The target is a lipocalin-like domain-containing protein from Bacteroidota.

Target sequence: MLTVVAFTTMSCSEDDNNNNNNAAANLLAEELRNTAASGTWRVALYEDDGQNETSDYNGYAFTFAADGMLTATNGTNTVTGTWSVSVDSSSSNSSDDDGSDDSDDVDFNIFFASPPDFEELSDDWDIVSRTDTRIELIDISGGDGSIDYLTFVKN

Starting nanobody sequence: QVQLVESGGGLVQAGDSLRLSCAASGRTISDLFMAWFRQAPGKEREFVAAILGRYGKTYYADSVRGRFTISKDNAKNTVNLRMNSLKSEDTAIYYCAADDKGVRGSVYPVENWDYWGQGTQVTVSS

A model of the two together, with the target as the first chain:
Amino acid sequence: MLTVVAFTTMSCSEDDNNNNNNAAANLLAEELRNTAASGTWRVALYEDDGQNETSDYNGYAFTFAADGMLTATNGTNTVTGTWSVSVDSSSSNSSDDDGSDDSDDVDFNIFFASPPDFEELSDDWDIVSRTDTRIELIDISGGDGSIDYLTFVKN
Amino acid sequence: QVQLVESGGGLVQAGDSLRLSCAASGRTISDLFMAWFRQAPGKEREFVAAILGRYGKTYYADSVRGRFTISKDNAKNTVNLRMNSLKSEDTAIYYCAADDKGVRGSVYPVENWDYWGQGTQVTVSS
């Protein structure tokens, strides 16, 4: 059940072989996948359009499984979604909507269908910084310049 | 404490290119959020472009998108603004700004940026 359904329908597991020629972006993506897939993580910051909503995720441990399953549990409730790290070669990205070709090729993708507090974490996040124990993400809304922040810290 | 000094302003003709530079001291720029703002005569200071965080996510005001390019040079500890296809409407004092805690809400308000340079004048004549 877990391997067949998750891999064949959601993960697009063969997409790593598709047109990724940017060695630096591919290295960053692989390092990020390996970092995220190790251990469990908590939300240290979630800020939506200037509003700190971090406390909505208190007590939740996030597991980024290597097969693309994302699980968040506080011991009572469990929420399941998907995650991936993609290299944005399909946009050609030499000058997408921001004019930078080297700095934002890698997306940290999160998807939860429900409940609303987890559904709102769903996005193609951009990476601000990464260490072995900390992943800092942003999303900048087109049009109004608003910034969402999402930071995971390893347990 | 971050100090910012802009350079590269001047008088150019419409259609020309110009490169502004912002030298930072007191902190390395690699992890800073950095931006350019401008103030035309009689107008409010307005956002131009930002470059955010270590991996350099960029964002541009609509009026300059496709013509201006913001970039960091970590070795020189500078942020640059390359301005192509300049128009008379681009005439302004250009200010470098920085924030070391992350910008809350939006990149557009001047109050969301803690550190400022003194500005460099760009004049575009037709």

All structures and binding changes described here are computed predictions, not laboratory measurements.

Is Arg104Asn + Gly105Asn in the nanobody deleterious to binding of the target?

Yes, it is predicted to be deleterious. In the binder's CDR3 loop, Arg104 forms a salt bridge with target Glu47, whereas the shorter, uncharged Asn104 only grazes target Glu47 and Gly50. Asn105 keeps the glycine's backbone hydrogen bond with target Ile147 and also rests against Gly50. The lost charge pair is a plausible cause, but this round cannot separate the two substitutions. The starting design remains the baseline.

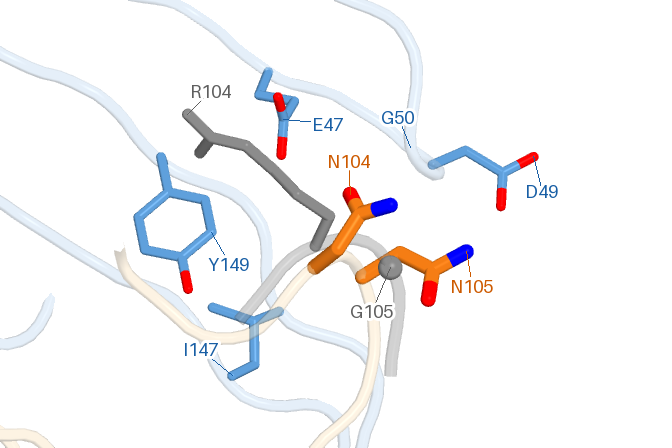
Arg104Asn + Gly105Asn, with old side chains in gray, new ones in orange, and target Glu47, Gly50 and Ile147 among the residues in blue. Here and below, any dashes link polar atoms that lie close in one sampled model; some don't hold up in repeat predictions, and the text doesn't count them.

Does Ser106Asn weaken binding?

No, predicted binding looks essentially unaffected. Either residue at this CDR3 position hydrogen-bonds to the backbone of target Asp144. Asparagine also lies against target Gly145 and Ser146, with no evident benefit. Both small polar side chains seem able to serve this target loop, and the baseline keeps serine.

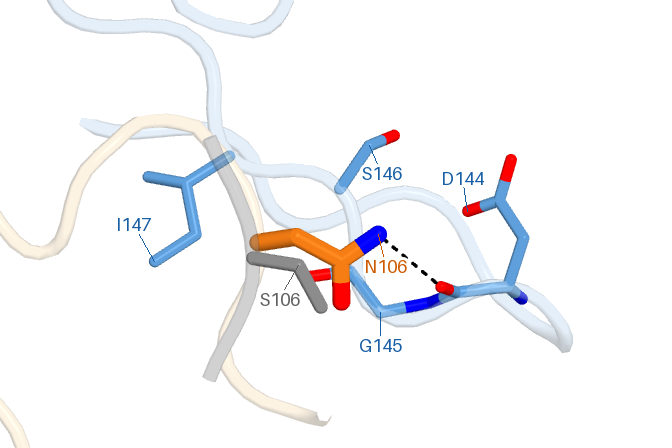
Ser106Asn beside target Asp144, Gly145 and Ser146.

Could you say whether Lys57Ile is a favourable change for binding the target?

Yes, it is predicted to be favourable. Lys57, in the binder's CDR2, contacts target Asp126 and Ile138 and forms a salt bridge with the aspartate. Isoleucine gives up that bridge but keeps both neighbours and also reaches target Ile127 and Val128. Elsewhere, binder Tyr59 gains a hydrogen bond to the backbone of target Ser141. On these largely hydrophobic strands, nonpolar packing appears to be worth more than the charge pair. Lys57Ile joins the baseline.

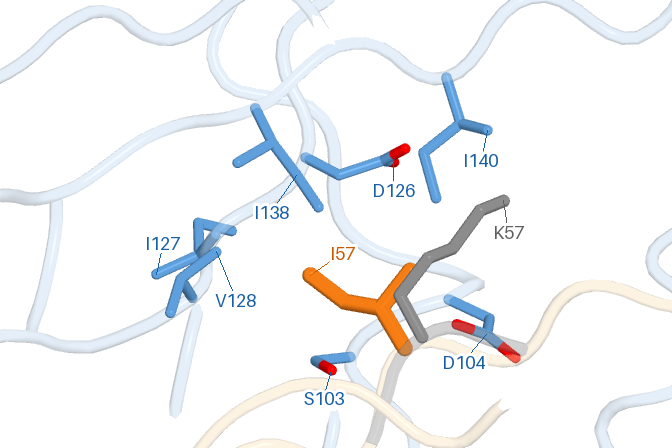
Lys57Ile with target Asp126, Ile127, Val128 and Ile138.

Is Tyr59Ile + Gly105Leu deleterious to binding?

Yes, it is predicted to be severely deleterious. In the baseline, CDR2's Tyr59 lies against target Ile140, Gly142 and Gly145 and hydrogen-bonds to that loop's backbone, while binder Gly105 pairs its backbone with target Ile147. The variant cannot be placed reliably on the target, so its contacts are unknown. Isoleucine lacks tyrosine's reach and hydroxyl, and leucine may crowd the backbone pairing; either or both could be responsible. Neither is kept.

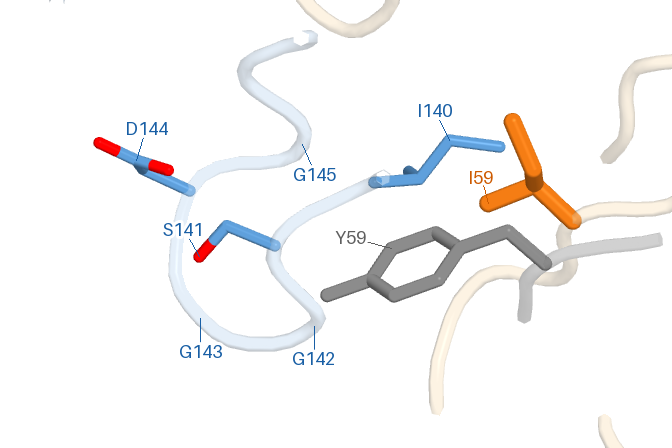
Tyr59Ile beside the target loop from Ile140 to Gly145.

Does Ile57Asn weaken binding?

Yes, it weakens predicted binding greatly. Binder Ile57 touches target Asp126, Ile127, Val128 and Ile138, but asparagine retains only Asp126. Its polar amide is probably a poor partner for the hydrophobic residues there, and a new contact between binder Phe33 and target Ile138 does not make up the difference. The baseline keeps Ile57.

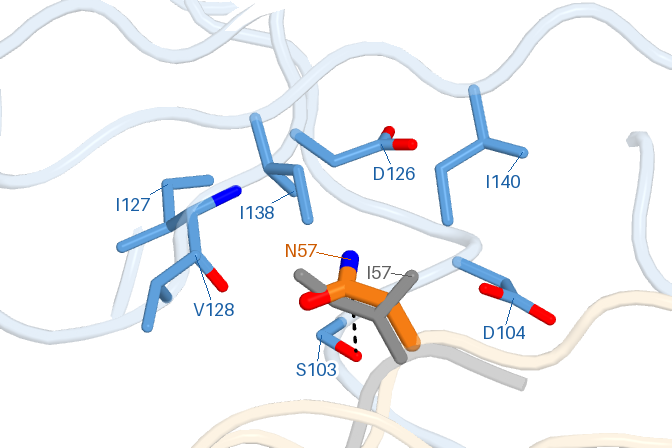
Ile57Asn with target Asp126, Ile127, Val128 and Ile138.

Would you say Val103Pro is a favourable change for binding?

Yes, the prediction is favourable. Like valine, proline at this CDR3 position sits against target Ile147 and hydrogen-bonds through its backbone to target Tyr149. Binder Ser106 loses its hydrogen bond to the backbone of target Asp144, so the contacts do not explain the gain. Proline's ring may steady CDR3 in a suitable shape. Val103Pro is carried forward alongside Lys57Ile.

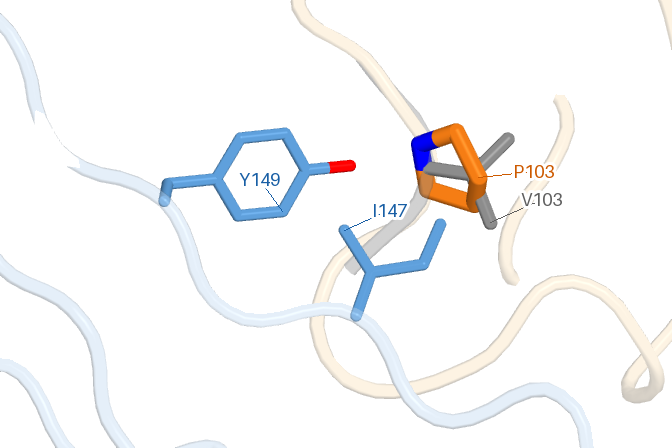
Val103Pro next to target Ile147 and Tyr149.

Is Tyr55Trp deleterious to binding of the target?

Yes, it is expected to be deleterious. Tyr55, in CDR2, nestles among target Leu28, Ser103, Ile127, Val128 and Ser129, with a hydrogen bond from its backbone to that Ser103. Tryptophan loses both target serines while gaining contact with target Val106 and a backbone hydrogen bond with Val128. Binder Ile57 also loses touch with target Val128, which suggests that the larger ring disturbs the neighbouring fit. Tyr55 stays.

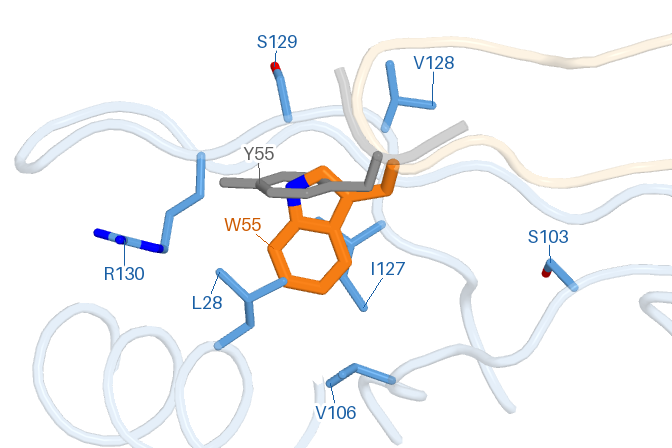
Tyr55Trp among target Leu28, Ser103, Val106, Ile127, Val128 and Ser129.

Does Phe33Pro weaken binding?

Yes, modelled binding is far weaker. Phe33, in the binder's CDR1, leans on target Val128 and Tyr149, whereas proline makes no lasting contact with the target. Binder Tyr59 now touches target Ser141, and binder Ser106 regains its hydrogen bond to target Asp144, but these do not compensate. Losing the aromatic ring probably matters, and proline may also distort the local backbone. The baseline is unchanged.

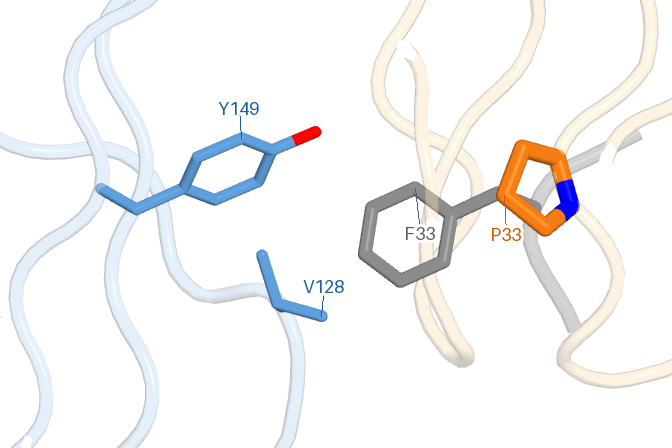
Phe33Pro with target Val128 and Tyr149.

Could you say whether Ile57Asn + Gly105Lys is favourable for binding?

No, it is predicted to be highly unfavourable. The baseline sets binder Ile57 against target Asp126, Ile127, Val128 and Ile138, and pairs the backbone of binder Gly105 with target Ile147. No dependable arrangement emerges for the variant, so there are no new contacts to compare. Ile57Asn alone is very damaging on an earlier baseline and could suffice here, leaving the lysine's share unknown. Both substitutions are dropped.

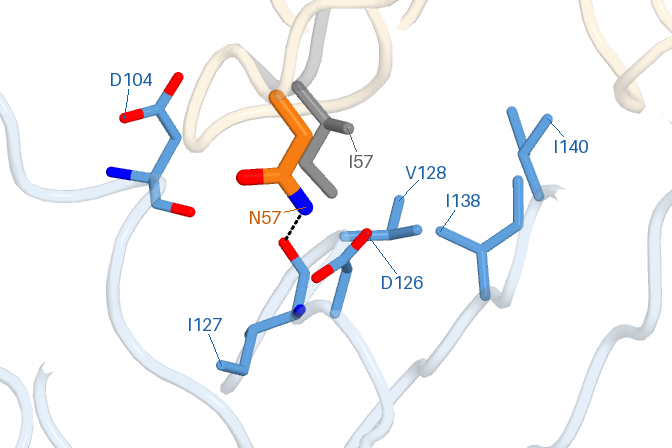
Ile57Asn near target Asp104, Asp126, Val128 and Ile138.

Is Pro103Ser + Val107Ile deleterious to binding?

Yes, the computed effect is strongly deleterious. In CDR3, binder Ser103 keeps the backbone hydrogen bond to target Tyr149 but loses proline's packing against target Ile147. Binder Ile107 preserves valine's contacts with target Gly145 and Ile147 and adds Ile140. The nanobody also shifts: its Phe33 leaves target Val128 and Tyr149, and its Tyr55 loses the hydrogen bond to target Ser103.

New hydrogen bonds from binder Tyr59, Ser106 and Tyr108 to target Asp126, Asp144 and Gly142, respectively, do not rescue it. A looser loop or extra bulk at binder position 107 could cause the shift. Neither substitution enters the baseline.

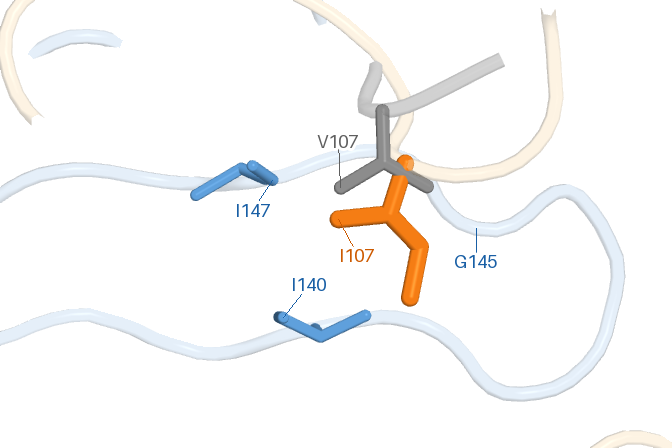
Val107Ile with target Ile140, Gly145 and Ile147.

Does Tyr108Gln weaken binding?

No, predicted binding looks about the same. Tyr108, in CDR3, rests on target Asp144 and Gly145. Glutamine loses Gly145 but still touches Asp144 and hydrogen-bonds to its backbone. The polar contact may offset the lost ring packing, so an aromatic residue seems optional here. The baseline retains Tyr108.

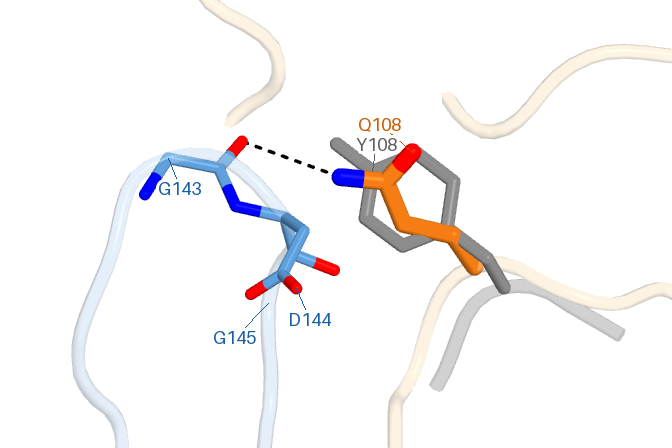
Tyr108Gln beside target Gly143, Asp144 and Gly145.

May I ask whether Ile57Ala is a favourable change for binding?

No, it is predicted to be unfavourable. Alanine keeps the contact with target Asp126 but loses isoleucine's contacts with Ile127, Val128 and Ile138, and binder Tyr55 loses its backbone hydrogen bond to target Ser103. A methyl group is probably too small to cover this patch. The penalty is milder than asparagine's on an earlier baseline, hinting that polarity adds a cost beyond lost packing. Ile57 stays.

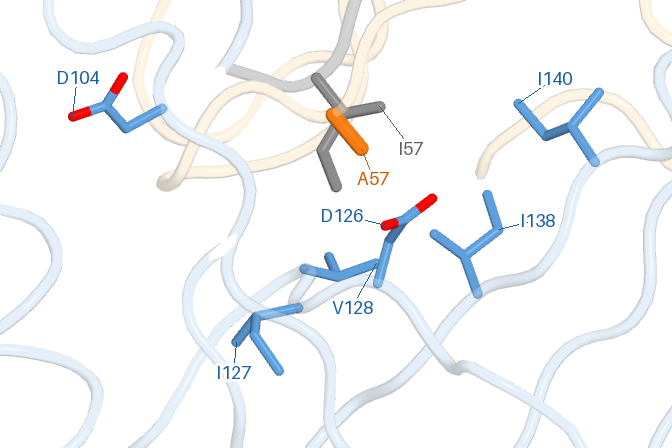
Ile57Ala with target Asp126, Ile127, Val128 and Ile138.

Is Gly105Asn on its own deleterious to binding?

Yes, it is modelled as deleterious. Binder Asn105 preserves the backbone pairing with target Ile147, and adds packing against target Gly50 and a hydrogen bond to its backbone. Elsewhere, however, binder Tyr55 loses its hydrogen bond to target Ser103. The local contacts do not explain the decline; glycine may allow a backbone shape or close approach that a side chain hinders. The baseline keeps Gly105, and the first round's loss cannot be assigned to Arg104Asn alone.

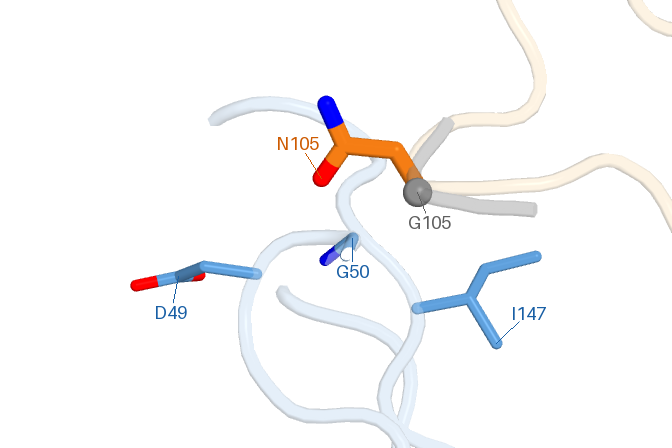
Gly105Asn near target Asp49, Gly50 and Ile147.

Does Phe33Tyr + Ser106Asn weaken binding?

No, it strengthens predicted binding. Binder Tyr33 keeps an aromatic ring against target Tyr149, though it loses phenylalanine's contact with target Val128. Where binder Ser106 hydrogen-bonds to the backbone of target Gly145, asparagine bonds to that of Asp144 and lies against Gly145 and Ser146. Ser106Asn alone is neutral in the starting design, so the gain may come from tyrosine, from the pair, or from asparagine fitting the altered CDR3 better. Both substitutions join the baseline.

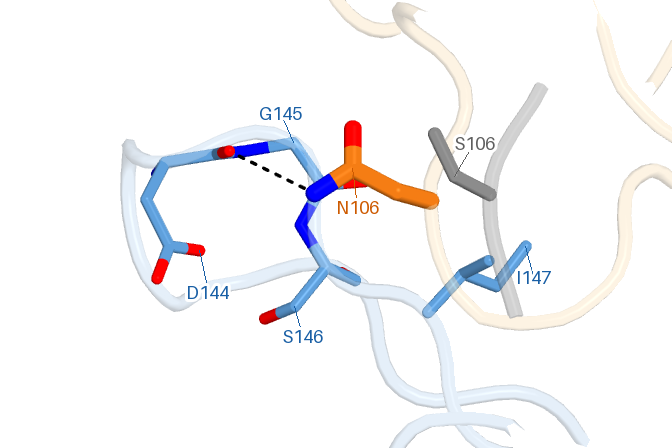
Ser106Asn with target Asp144, Gly145, Ser146 and Ile147.

Could you say whether Gly53Leu + Arg54Lys is a favourable change for binding the target?

No, it is predicted to be very unfavourable. In CDR2, Gly53 only brushes target Val128, while the backbone of binder Arg54 hydrogen-bonds with the backbone of that valine. Leucine now presses against Val128, but lysine loses the hydrogen bond and scarcely reaches it. Binder Leu52 and Ile57 also lose contact with target Ile138. Leucine's bulk may lever CDR2 away from the strands, although neither substitution is tested alone. The baseline stands.

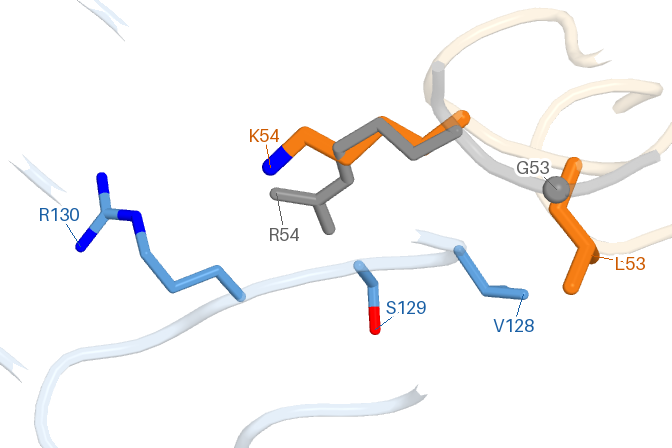
Gly53Leu + Arg54Lys beside target Val128, Ser129 and Arg130.

Which design comes out best overall?

It carries Phe33Tyr + Lys57Ile + Val103Pro + Ser106Asn. It is predicted to bind far better than the starting nanobody, and its interface is modelled with confidence.

Final nanobody sequence: QVQLVESGGGLVQAGDSLRLSCAASGRTISDLYMAWFRQAPGKEREFVAAILGRYGITYYADSVRGRFTISKDNAKNTVNLRMNSLKSEDTAIYYCAADDKGPRGNVYPVENWDYWGQGTQVTVSS

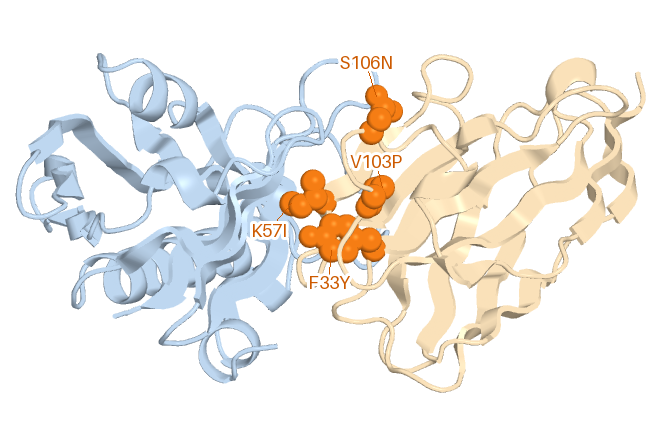
The whole final complex, with the target in pale blue, the binder in pale orange and the side chains that differ from the start as orange spheres.

What does this target want from a binder?

The predictions favour a CDR2 that fits closely against the target's strands. In the final design, binder Leu52 and Ile57 cover target Ile138, with Ile57 also touching target Asp104 and Asp126. Binder Arg54 pairs its backbone with target Val128, and binder Tyr55 sits among target Leu28, Ser103 and Ile127 to Ser129. Binder position 57 does best with the branched, hydrophobic isoleucine, and position 33 with an aromatic ring against target Tyr149.

Along the target loop from Ile140 to Ile147, the favoured design relies on packing and hydrogen bonds to the backbone, supplied by binder Tyr59, Gly105, Asn106 and Val107. It has a rigid proline at binder position 103 and retains Arg104 opposite target Glu47, although that salt bridge's value is never isolated. Binder positions 106 and 108 tolerate the polar alternatives tried.

The predictions argue against lysine, asparagine or alanine at binder position 57, tryptophan at 55, proline at 33 and replacing Gly105. The substitutions at 53, 54, 59, 104 and 107, and serine at 103, fare poorly but are tried only in pairs, so those warnings are less certain. Throughout, an added local contact is no guarantee of better predicted binding, especially when contacts elsewhere are lost.